Changing an antibody Fv against an archaeal winged helix protein

The target is an archaeal ArnR1-like winged helix-turn-helix domain-containing protein, or one domain of it: MDREELEGFILSNPKRRQIVNALEEEGTSSLSRIAKKKRIPEKFAKELMSELVDKGVVDKDGEKYSLSDVGEKIVADSHRFESG

The starting binder is an antibody Fv, numbered sequentially along each chain: VH: EVKLHQSGAELVNPGASVKISCKAPGYTFTSNDIEWVKQRPGHGLEWIGEIILVAGYANYNEKFKDKATFTADTSSNTAYMQLSSLTSDDSAVYYCAKNNFNYWGQGTTVTVSS VL: DIELTQSPSSMYASLGERVTITCKASQDIKIFLNWFQQKPGKSPKTLIYHATKLADGVPSRFSGSGSGQDYSLIISSLEFEDMGIYYCLQYQYDTWTFGGGTKLELK

Co-folded model of the target and the binder:
């Protein structure tokens, strides 16, 4: 999946945006902490996170998650549009 | 051109249920979001909700949470929407869409008789 | 829920005319707005995504602009095939909402 397609995958759904923004804010976090912080059912958050890991947006190390280099760039670029 | 295929038109009595199918050609769609949309005659479009992953992970518009139920069958690449306790307000064309609406089904007309 | 107000609700335009349709959001929806075209008896078709990006296979006479709360769809030179109803959609928040639509008819 090229970077533009990956960006569309992340940005097209608000729940995926909520997860990646939480990881940007915290750096490294656990599934349960993100689910609680964003008020997403943990089972639902698990499936969204698994997609993000499988597509290379998120790195998983044990029970901890963080944005990959690609994930960091996509999330950072999305914020430039927010300030207009 | 990739198109989603929806089940055919339904004419049903008030109080009944219907189940609309939405099949994606040539894909396992369990990795893709499926959106469901309602369009009544003379009215615009309404987002009913989505199923993001495998069945059981659905996000509903609060307006439709007691009306619609989403499921999927990955072996047939088919998503389903069941509408329950039908009334005349449920008479509409229903669409499925995927990949941020890049692909749409042809629509399924549901007519609830009086 | 976020309200999207489209203007005008309907309009007539001549071939070759520049057409502008607007969508105003009740809250900041950033770039998360799509534009759709629906011809009579057909499913909607995506024209613009992320407020300004042209969808694959859509003619370059279509463009989108705006951010925040004010968005526009522009048809630079109207063609016969552009008749139909145009909708905006926001997907910034968990509940997605469509605008009321703009019917475009040949003058």
């Amino acid at each position: 999946m090229d970077r533009e397609e990956l960006e569309g995958f992340i940005l097209s759904n608000p729940k995926r945006r909520q997860i990646v923004n939480a990881l940007e804010e915290e750096g490294t976090s656990s599934l349960s902490r993100i689910a609680k912080k964003k008020r997403i059912p943990e089972k639902f958050a698990k499936e969204l996170m698994s997609e993000l890991v499988d597509k290379g947006v998120v790195d998983k190390d044990g029970e901890k998650y963080s944005l990959s280099d690609v994930g960091e760039k996509i999330v950072a670029d999305s914020h430039r549009f927010e300030s207009g | 051109e990739v198109k989603l295929h929806q089940s055919g038109a339904e004419l049903v009595n008030p109080g009944a249920s219907v189940k609309i199918s939405c099949k994606a050609p040539g894909y396992t769609f369990t990795s893709n979001d499926i959106e469901w949309v309602k369009q009544r005659p003379g009215h615009g479009l309404e987002w009913i909700g989505e199923i993001i992953l495998v069945a059981g992970y659905a996000n509903y518009n609060e307006k439709f949470k007691d009306k619609a139920t989403f499921t999927a069958d990955t072996s047939s690449n088919t998503a389903y929407m069941q509408l329950s306790s039908l009334t005349s307000d449920d008479s509409a064309v229903y669409y499925c869409a995927k990949n941020n609406f890049n692909y749409w089904g042809q629509g399924t007309t549901v007519t609830v008789s009086s | 829920d976020i309200e999207l107000t489209q203007s005008p609700s309907s309009m007539y335009a001549s071939l070759g005319e520049r057409v502008t349709i607007t969508c105003k959001a009740s809250q900041d929806i950033k770039i998360f707005l799509n534009w759709f075209q629906q011809k009579p008896g057909k499913s909607p078709k995506t024209l613009i995504y992320h407020a300004t990006k042209l969808a694959d296979g859509v003619p370059s006479r279509f463009s989108g602009s705006g951010s925040g709360q004010d968005y526009s769809l522009i048809i630079s030179s109207l063609e016969f095939e552009d008749m139909g109803i145009y909708y905006c959609l926001q997907y910034q928040y968990d509940t997605w909402t469509f605008g009321g639509g703009t019917k475009l008819e040949l003058k």

The site is mostly helical. The heavy chain meets target S12, N13 and R16 and a second patch around F44, while the light chain covers target E7, L11, S12, P14, K15, R17, F81 and E82. All structures and binding effects here are computed, not measured, and may be mistaken. Each mutant is built from and compared with the template, the best design so far.

The first mutant, heavy-chain L53->M + N100->I, is predicted to bind much more weakly. In the template, heavy-chain L53 in CDR-H2 lies against target E47 and E51, and heavy-chain N100 in CDR-H3 touches target S12. The mutant has no reliable pose, so its contacts are unknown. A branched, nonpolar isoleucine may suit the serine less well than an amide does, but either change could be responsible.

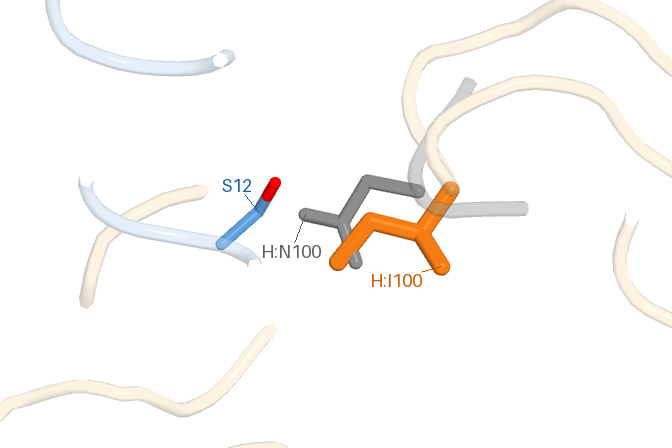
Heavy-chain N100->I beside target S12, with the old side chain gray, the new one orange and the target residue blue. Dashes in these pictures mark polar contacts in a single prediction; the text follows the consensus of the predictions, so the two can differ.

With heavy-chain I52->D + light-chain D94->L, predicted affinity is far lower. Heavy-chain I52 normally rests on target F44, and light-chain D94 in CDR-L3 forms a salt bridge with target K15. Offering a charge to an aromatic ring and a hydrocarbon to a lysine plausibly spoils both pairings, and no convincing complex emerges.

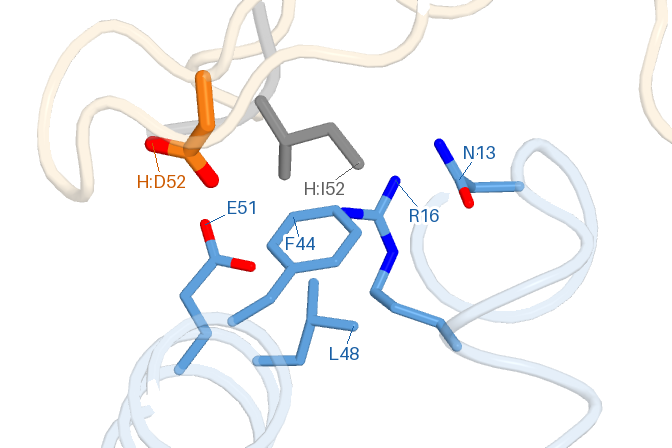
Heavy-chain I52->D, overlaid on the template pose, among target N13, R16, F44, L48 and E51.

Light-chain K30->Y + D94->E is expected to be a much weaker binder, and its placement is uncertain. Tyrosine cannot reproduce the salt bridge from light-chain K30 in CDR-L1 to target E82. Glutamate keeps the charge that pairs with target K15, though its extra carbon may misplace it. The two effects cannot be separated.

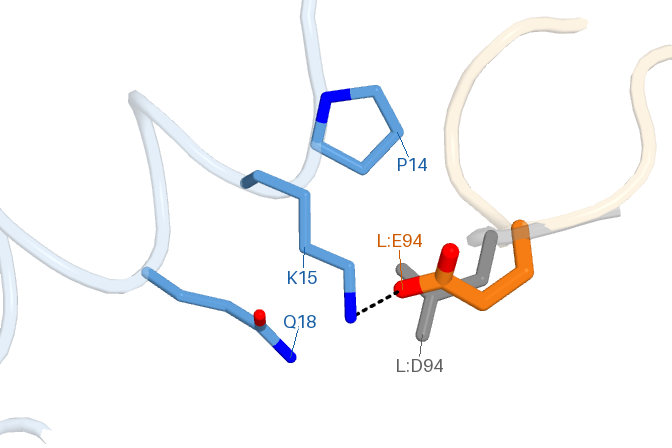
Light-chain D94->E near target P14, K15 and Q18.

Heavy-chain I52->M + L53->I makes predicted binding far weaker. Both positions stay hydrophobic, yet the Fv no longer docks with confidence. Side-chain shape may therefore matter against target F44, E47 and E51: position 52 loses a branch next to the backbone, while position 53 gains one.

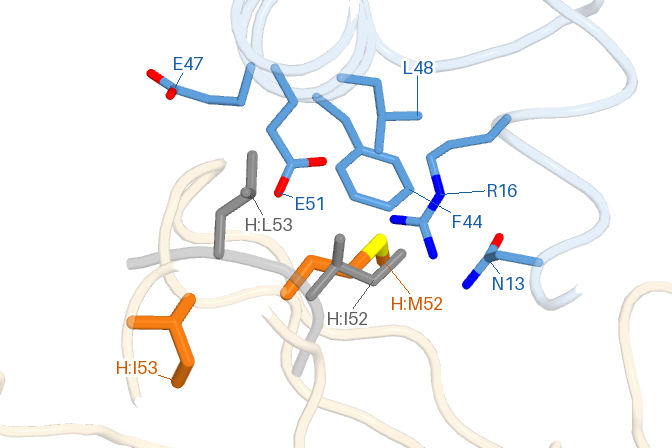
Heavy-chain I52->M + L53->I, overlaid on the template pose, with target residues including F44, E47, L48 and E51.

For heavy-chain S31->Q + light-chain F32->Q, predicted affinity is much lower. Heavy-chain S31 has no lasting contact to lose, whereas light-chain F32 lies against target L11 and R17. Exchanging that broad ring for a flexible amide is the likelier cause, although there is no dependable mutant pose to confirm it.

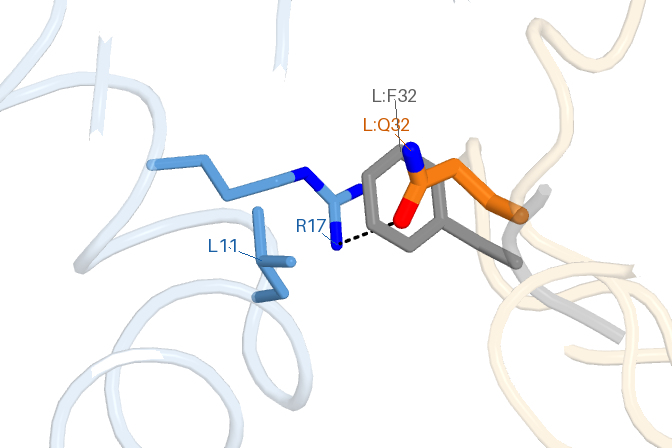
Light-chain F32->Q beside target L11 and R17.

Heavy-chain T30->I + light-chain W96->F is predicted to bind more tightly. Heavy-chain T30 in CDR-H1 makes no steady contact, but isoleucine there reaches target M1, E5 and F9. In CDR-L3, the smaller ring of light-chain F96 still sits against target P14, a common aromatic pairing with proline. The added nonpolar packing is a plausible source of the gain, though neither change is tested alone. Both enter the template.

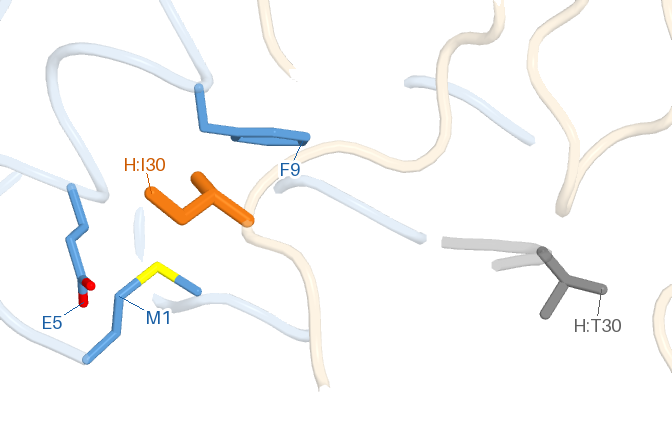
Heavy-chain T30->I with target M1, E5 and F9, the earlier binder overlaid on the new pose.

Heavy-chain G56->N + N99->D gives higher predicted affinity, and both changes are carried forward. Neither position holds a contact with the target before or after, so contacts do not explain the result. Replacing glycine could restrain CDR-H2, and an acid in CDR-H3 could complement the target's basic K15, R16 and R17 from a distance, but these are conjectures.

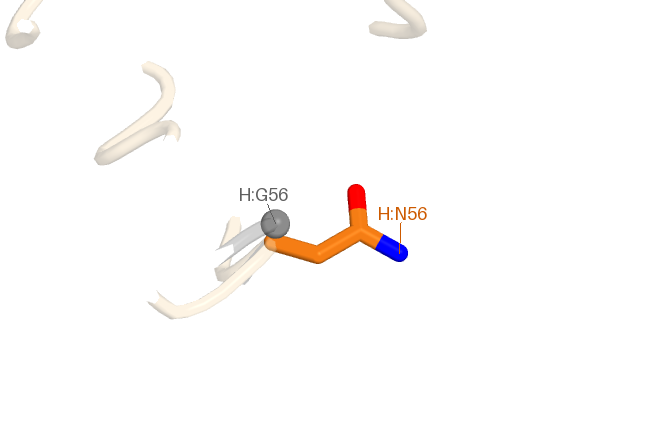
Heavy-chain G56->N, with no target residue near enough to draw.

With heavy-chain L53->M + light-chain Y93->Q, predicted binding is weaker, so the template stands. By now heavy-chain L53 has no steady contact, and methionine adds none. Light-chain position 93 only grazes target P14 and R17 with either side chain. Heavy-chain I52 even gains a contact with target L48, so the contacts leave this loss unexplained.

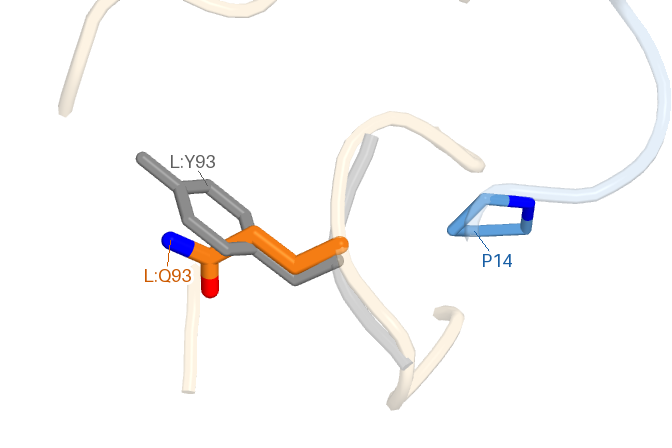
Light-chain Y93->Q beside target P14.

Heavy-chain N100->Y + light-chain K53->R is expected to be a far weaker binder. Tyrosine may be too bulky where heavy-chain N100 meets target S12. Arginine keeps the charge with which light-chain K53 in CDR-L2 pairs with target E7, but alters its reach and geometry. Without a trustworthy pose, neither explanation can be checked.

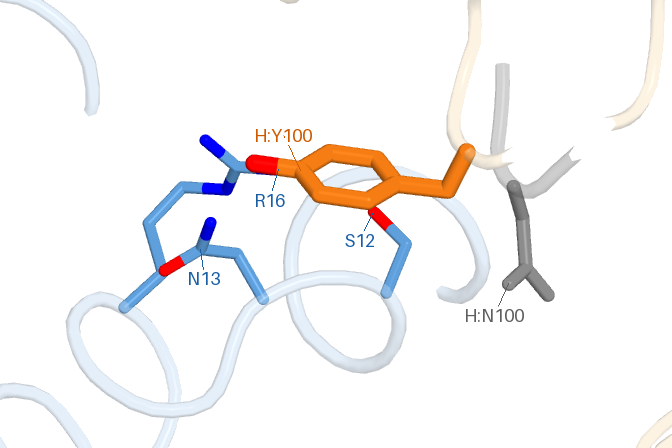
Heavy-chain N100->Y, overlaid on the template pose, near target S12, N13 and R16.

Heavy-chain I52->R + light-chain Y49->L has much lower predicted affinity. The first change puts a long, charged side chain where isoleucine meets target F44. The second removes a framework tyrosine that, in the current template, hydrogen-bonds to target E4, something a leucine side chain cannot do. Either might explain why no clear binding pose is found.

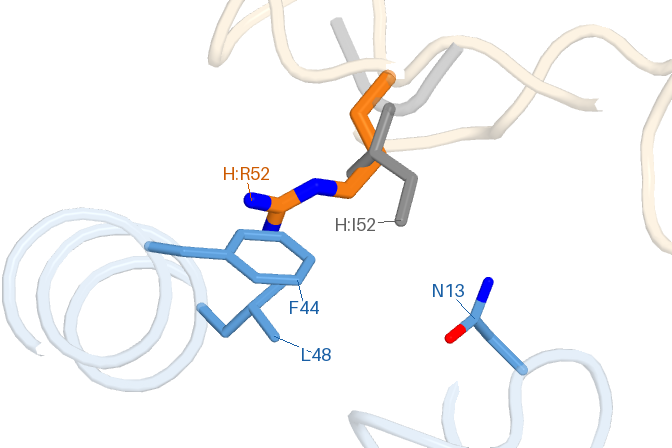
Heavy-chain I52->R, overlaid on the template pose, near target N13, F44 and L48.

Light-chain F32->R + Y49->K is predicted to bind far more weakly. Light-chain R32 forms a salt bridge with target E82, but it loses target L11 and presses its positive charge close to target R17. Light-chain K49 does not keep the bond to target E4, despite its complementary charge. Repulsion and lost contacts appear to outweigh both the new bridge and a new contact between light-chain Y91 and target L11.

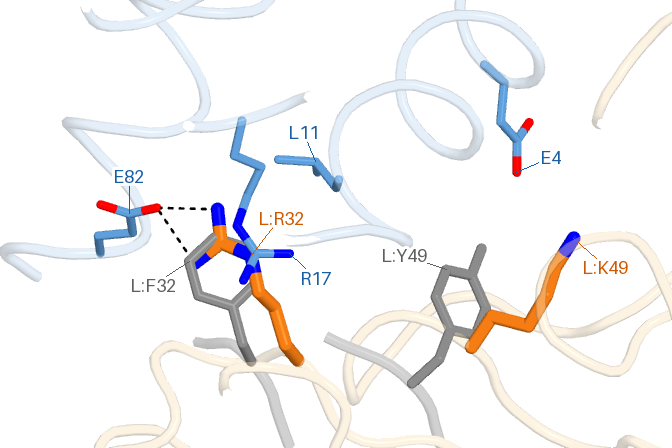
Light-chain F32->R + Y49->K with target E4, L11, R17 and E82.

After heavy-chain N100->L + light-chain F96->A, predicted binding is much weaker, with no settled pose. Alanine removes the ring that covers target P14, probably leaving a gap. Leucine roughly matches asparagine in size but offers no polar group beside target S12.

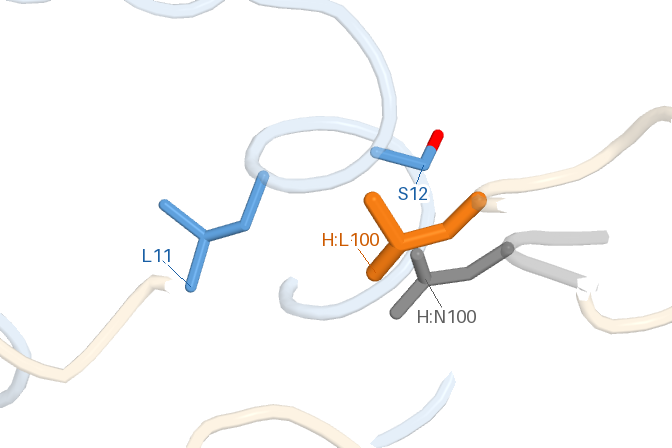
Heavy-chain N100->L near target L11 and S12.

For light-chain I31->V + F32->V, predicted affinity is far lower. In the template, these neighbors cover target F81 and target L11 and R17, respectively. Both valines are hydrophobic but may be too short to fill the space, although the mutant cannot be placed well enough to tell.

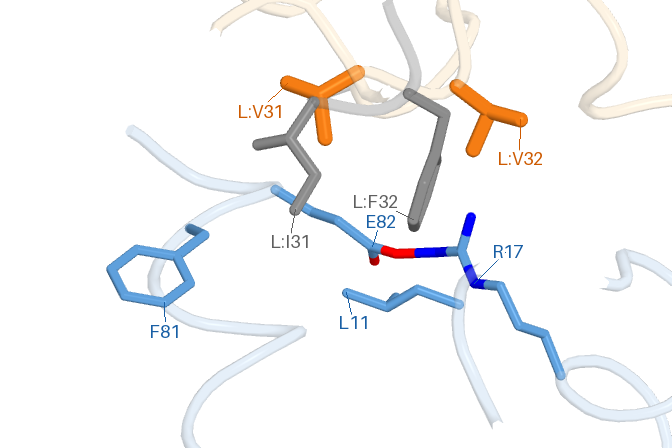
Light-chain I31->V + F32->V with target L11, R17, F81 and E82.

Heavy-chain I30->L + light-chain D94->P is expected to be a much weaker binder, and it adopts a different pose. Heavy-chain L30 lacks the isoleucine's contacts with target E5 and F9. Light-chain P94 touches target R39, and the salt bridge to target K15 is gone. Losing that charge, or constraining CDR-L3 with proline, may help displace the Fv.

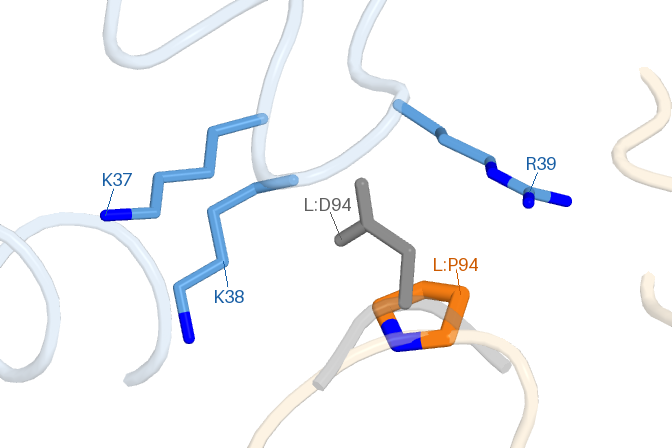
Light-chain D94->P with target K37, K38 and R39, the template overlaid on the new pose.

Light-chain F32->I + Y49->A makes predicted binding far weaker and leaves the pose unresolved. It removes both the ring against target L11 and R17 and the hydrogen-bond partner of target E4. Isoleucine may be a poor substitute for a flat aromatic face, but the lost tyrosine could matter as much.

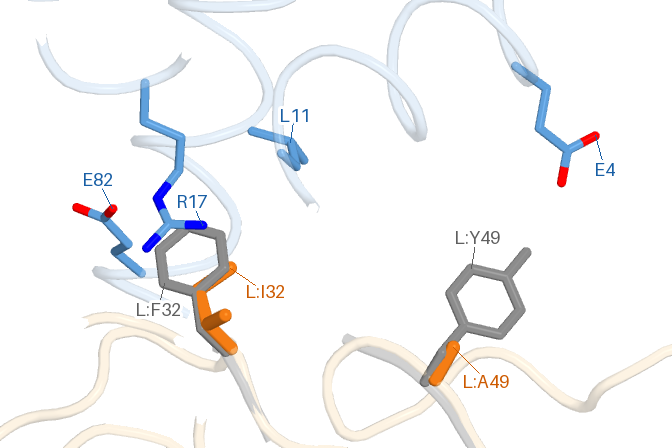
Light-chain F32->I + Y49->A, overlaid on the template pose, with target E4, L11, R17 and E82.

The best design carries heavy-chain T30->I + G56->N + N99->D and light-chain W96->F. It is predicted to bind much more tightly than the starting Fv, with moderate confidence in the modelled interface.

Its sequence is: VH: EVKLHQSGAELVNPGASVKISCKAPGYTFISNDIEWVKQRPGHGLEWIGEIILVANYANYNEKFKDKATFTADTSSNTAYMQLSSLTSDDSAVYYCAKDNFNYWGQGTTVTVSS VL: DIELTQSPSSMYASLGERVTITCKASQDIKIFLNWFQQKPGKSPKTLIYHATKLADGVPSRFSGSGSGQDYSLIISSLEFEDMGIYYCLQYQYDTFTFGGGTKLELK

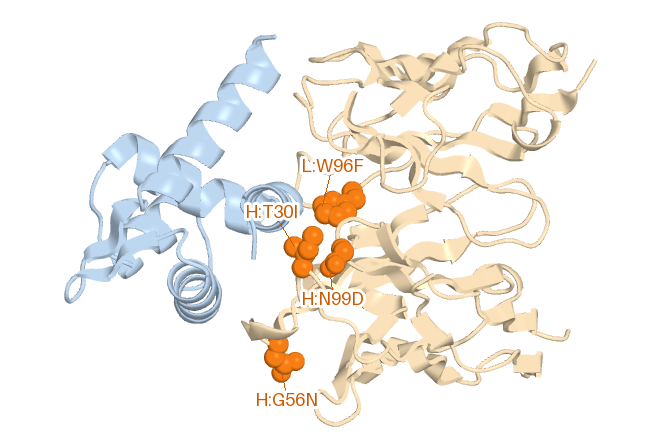
The final complex, with the target pale blue, the binder pale orange and the changed side chains as orange spheres.

Against this target, the predictions favor closely fitted hydrophobic side chains: heavy-chain I30 at target E5 and F9, heavy-chain I52 and Y57 at target F44, and light-chain I31 at target F81. They also favor aromatic rings at light-chain 32, against target L11 and R17, and light-chain 96, against target P14.

The favored design pairs light-chain K30, K53 and D94 with the opposite charges of target E82, E7 and K15, and keeps light-chain Y49 at target E4 and a compact, polar heavy-chain N100 at target S12. Heavy-chain D33 and E50 hydrogen-bond to target N13, the former also bridging to target R16, and the backbone of light-chain Y91 and Q92 holds target R17, though no mutant tests these four.

Because every change comes paired with another, advice on single positions is tentative. The predictions nonetheless weigh against putting charges into the hydrophobic contacts, removing the rings, breaking the salt bridges, or assuming that a chemically similar side chain will fit equally well.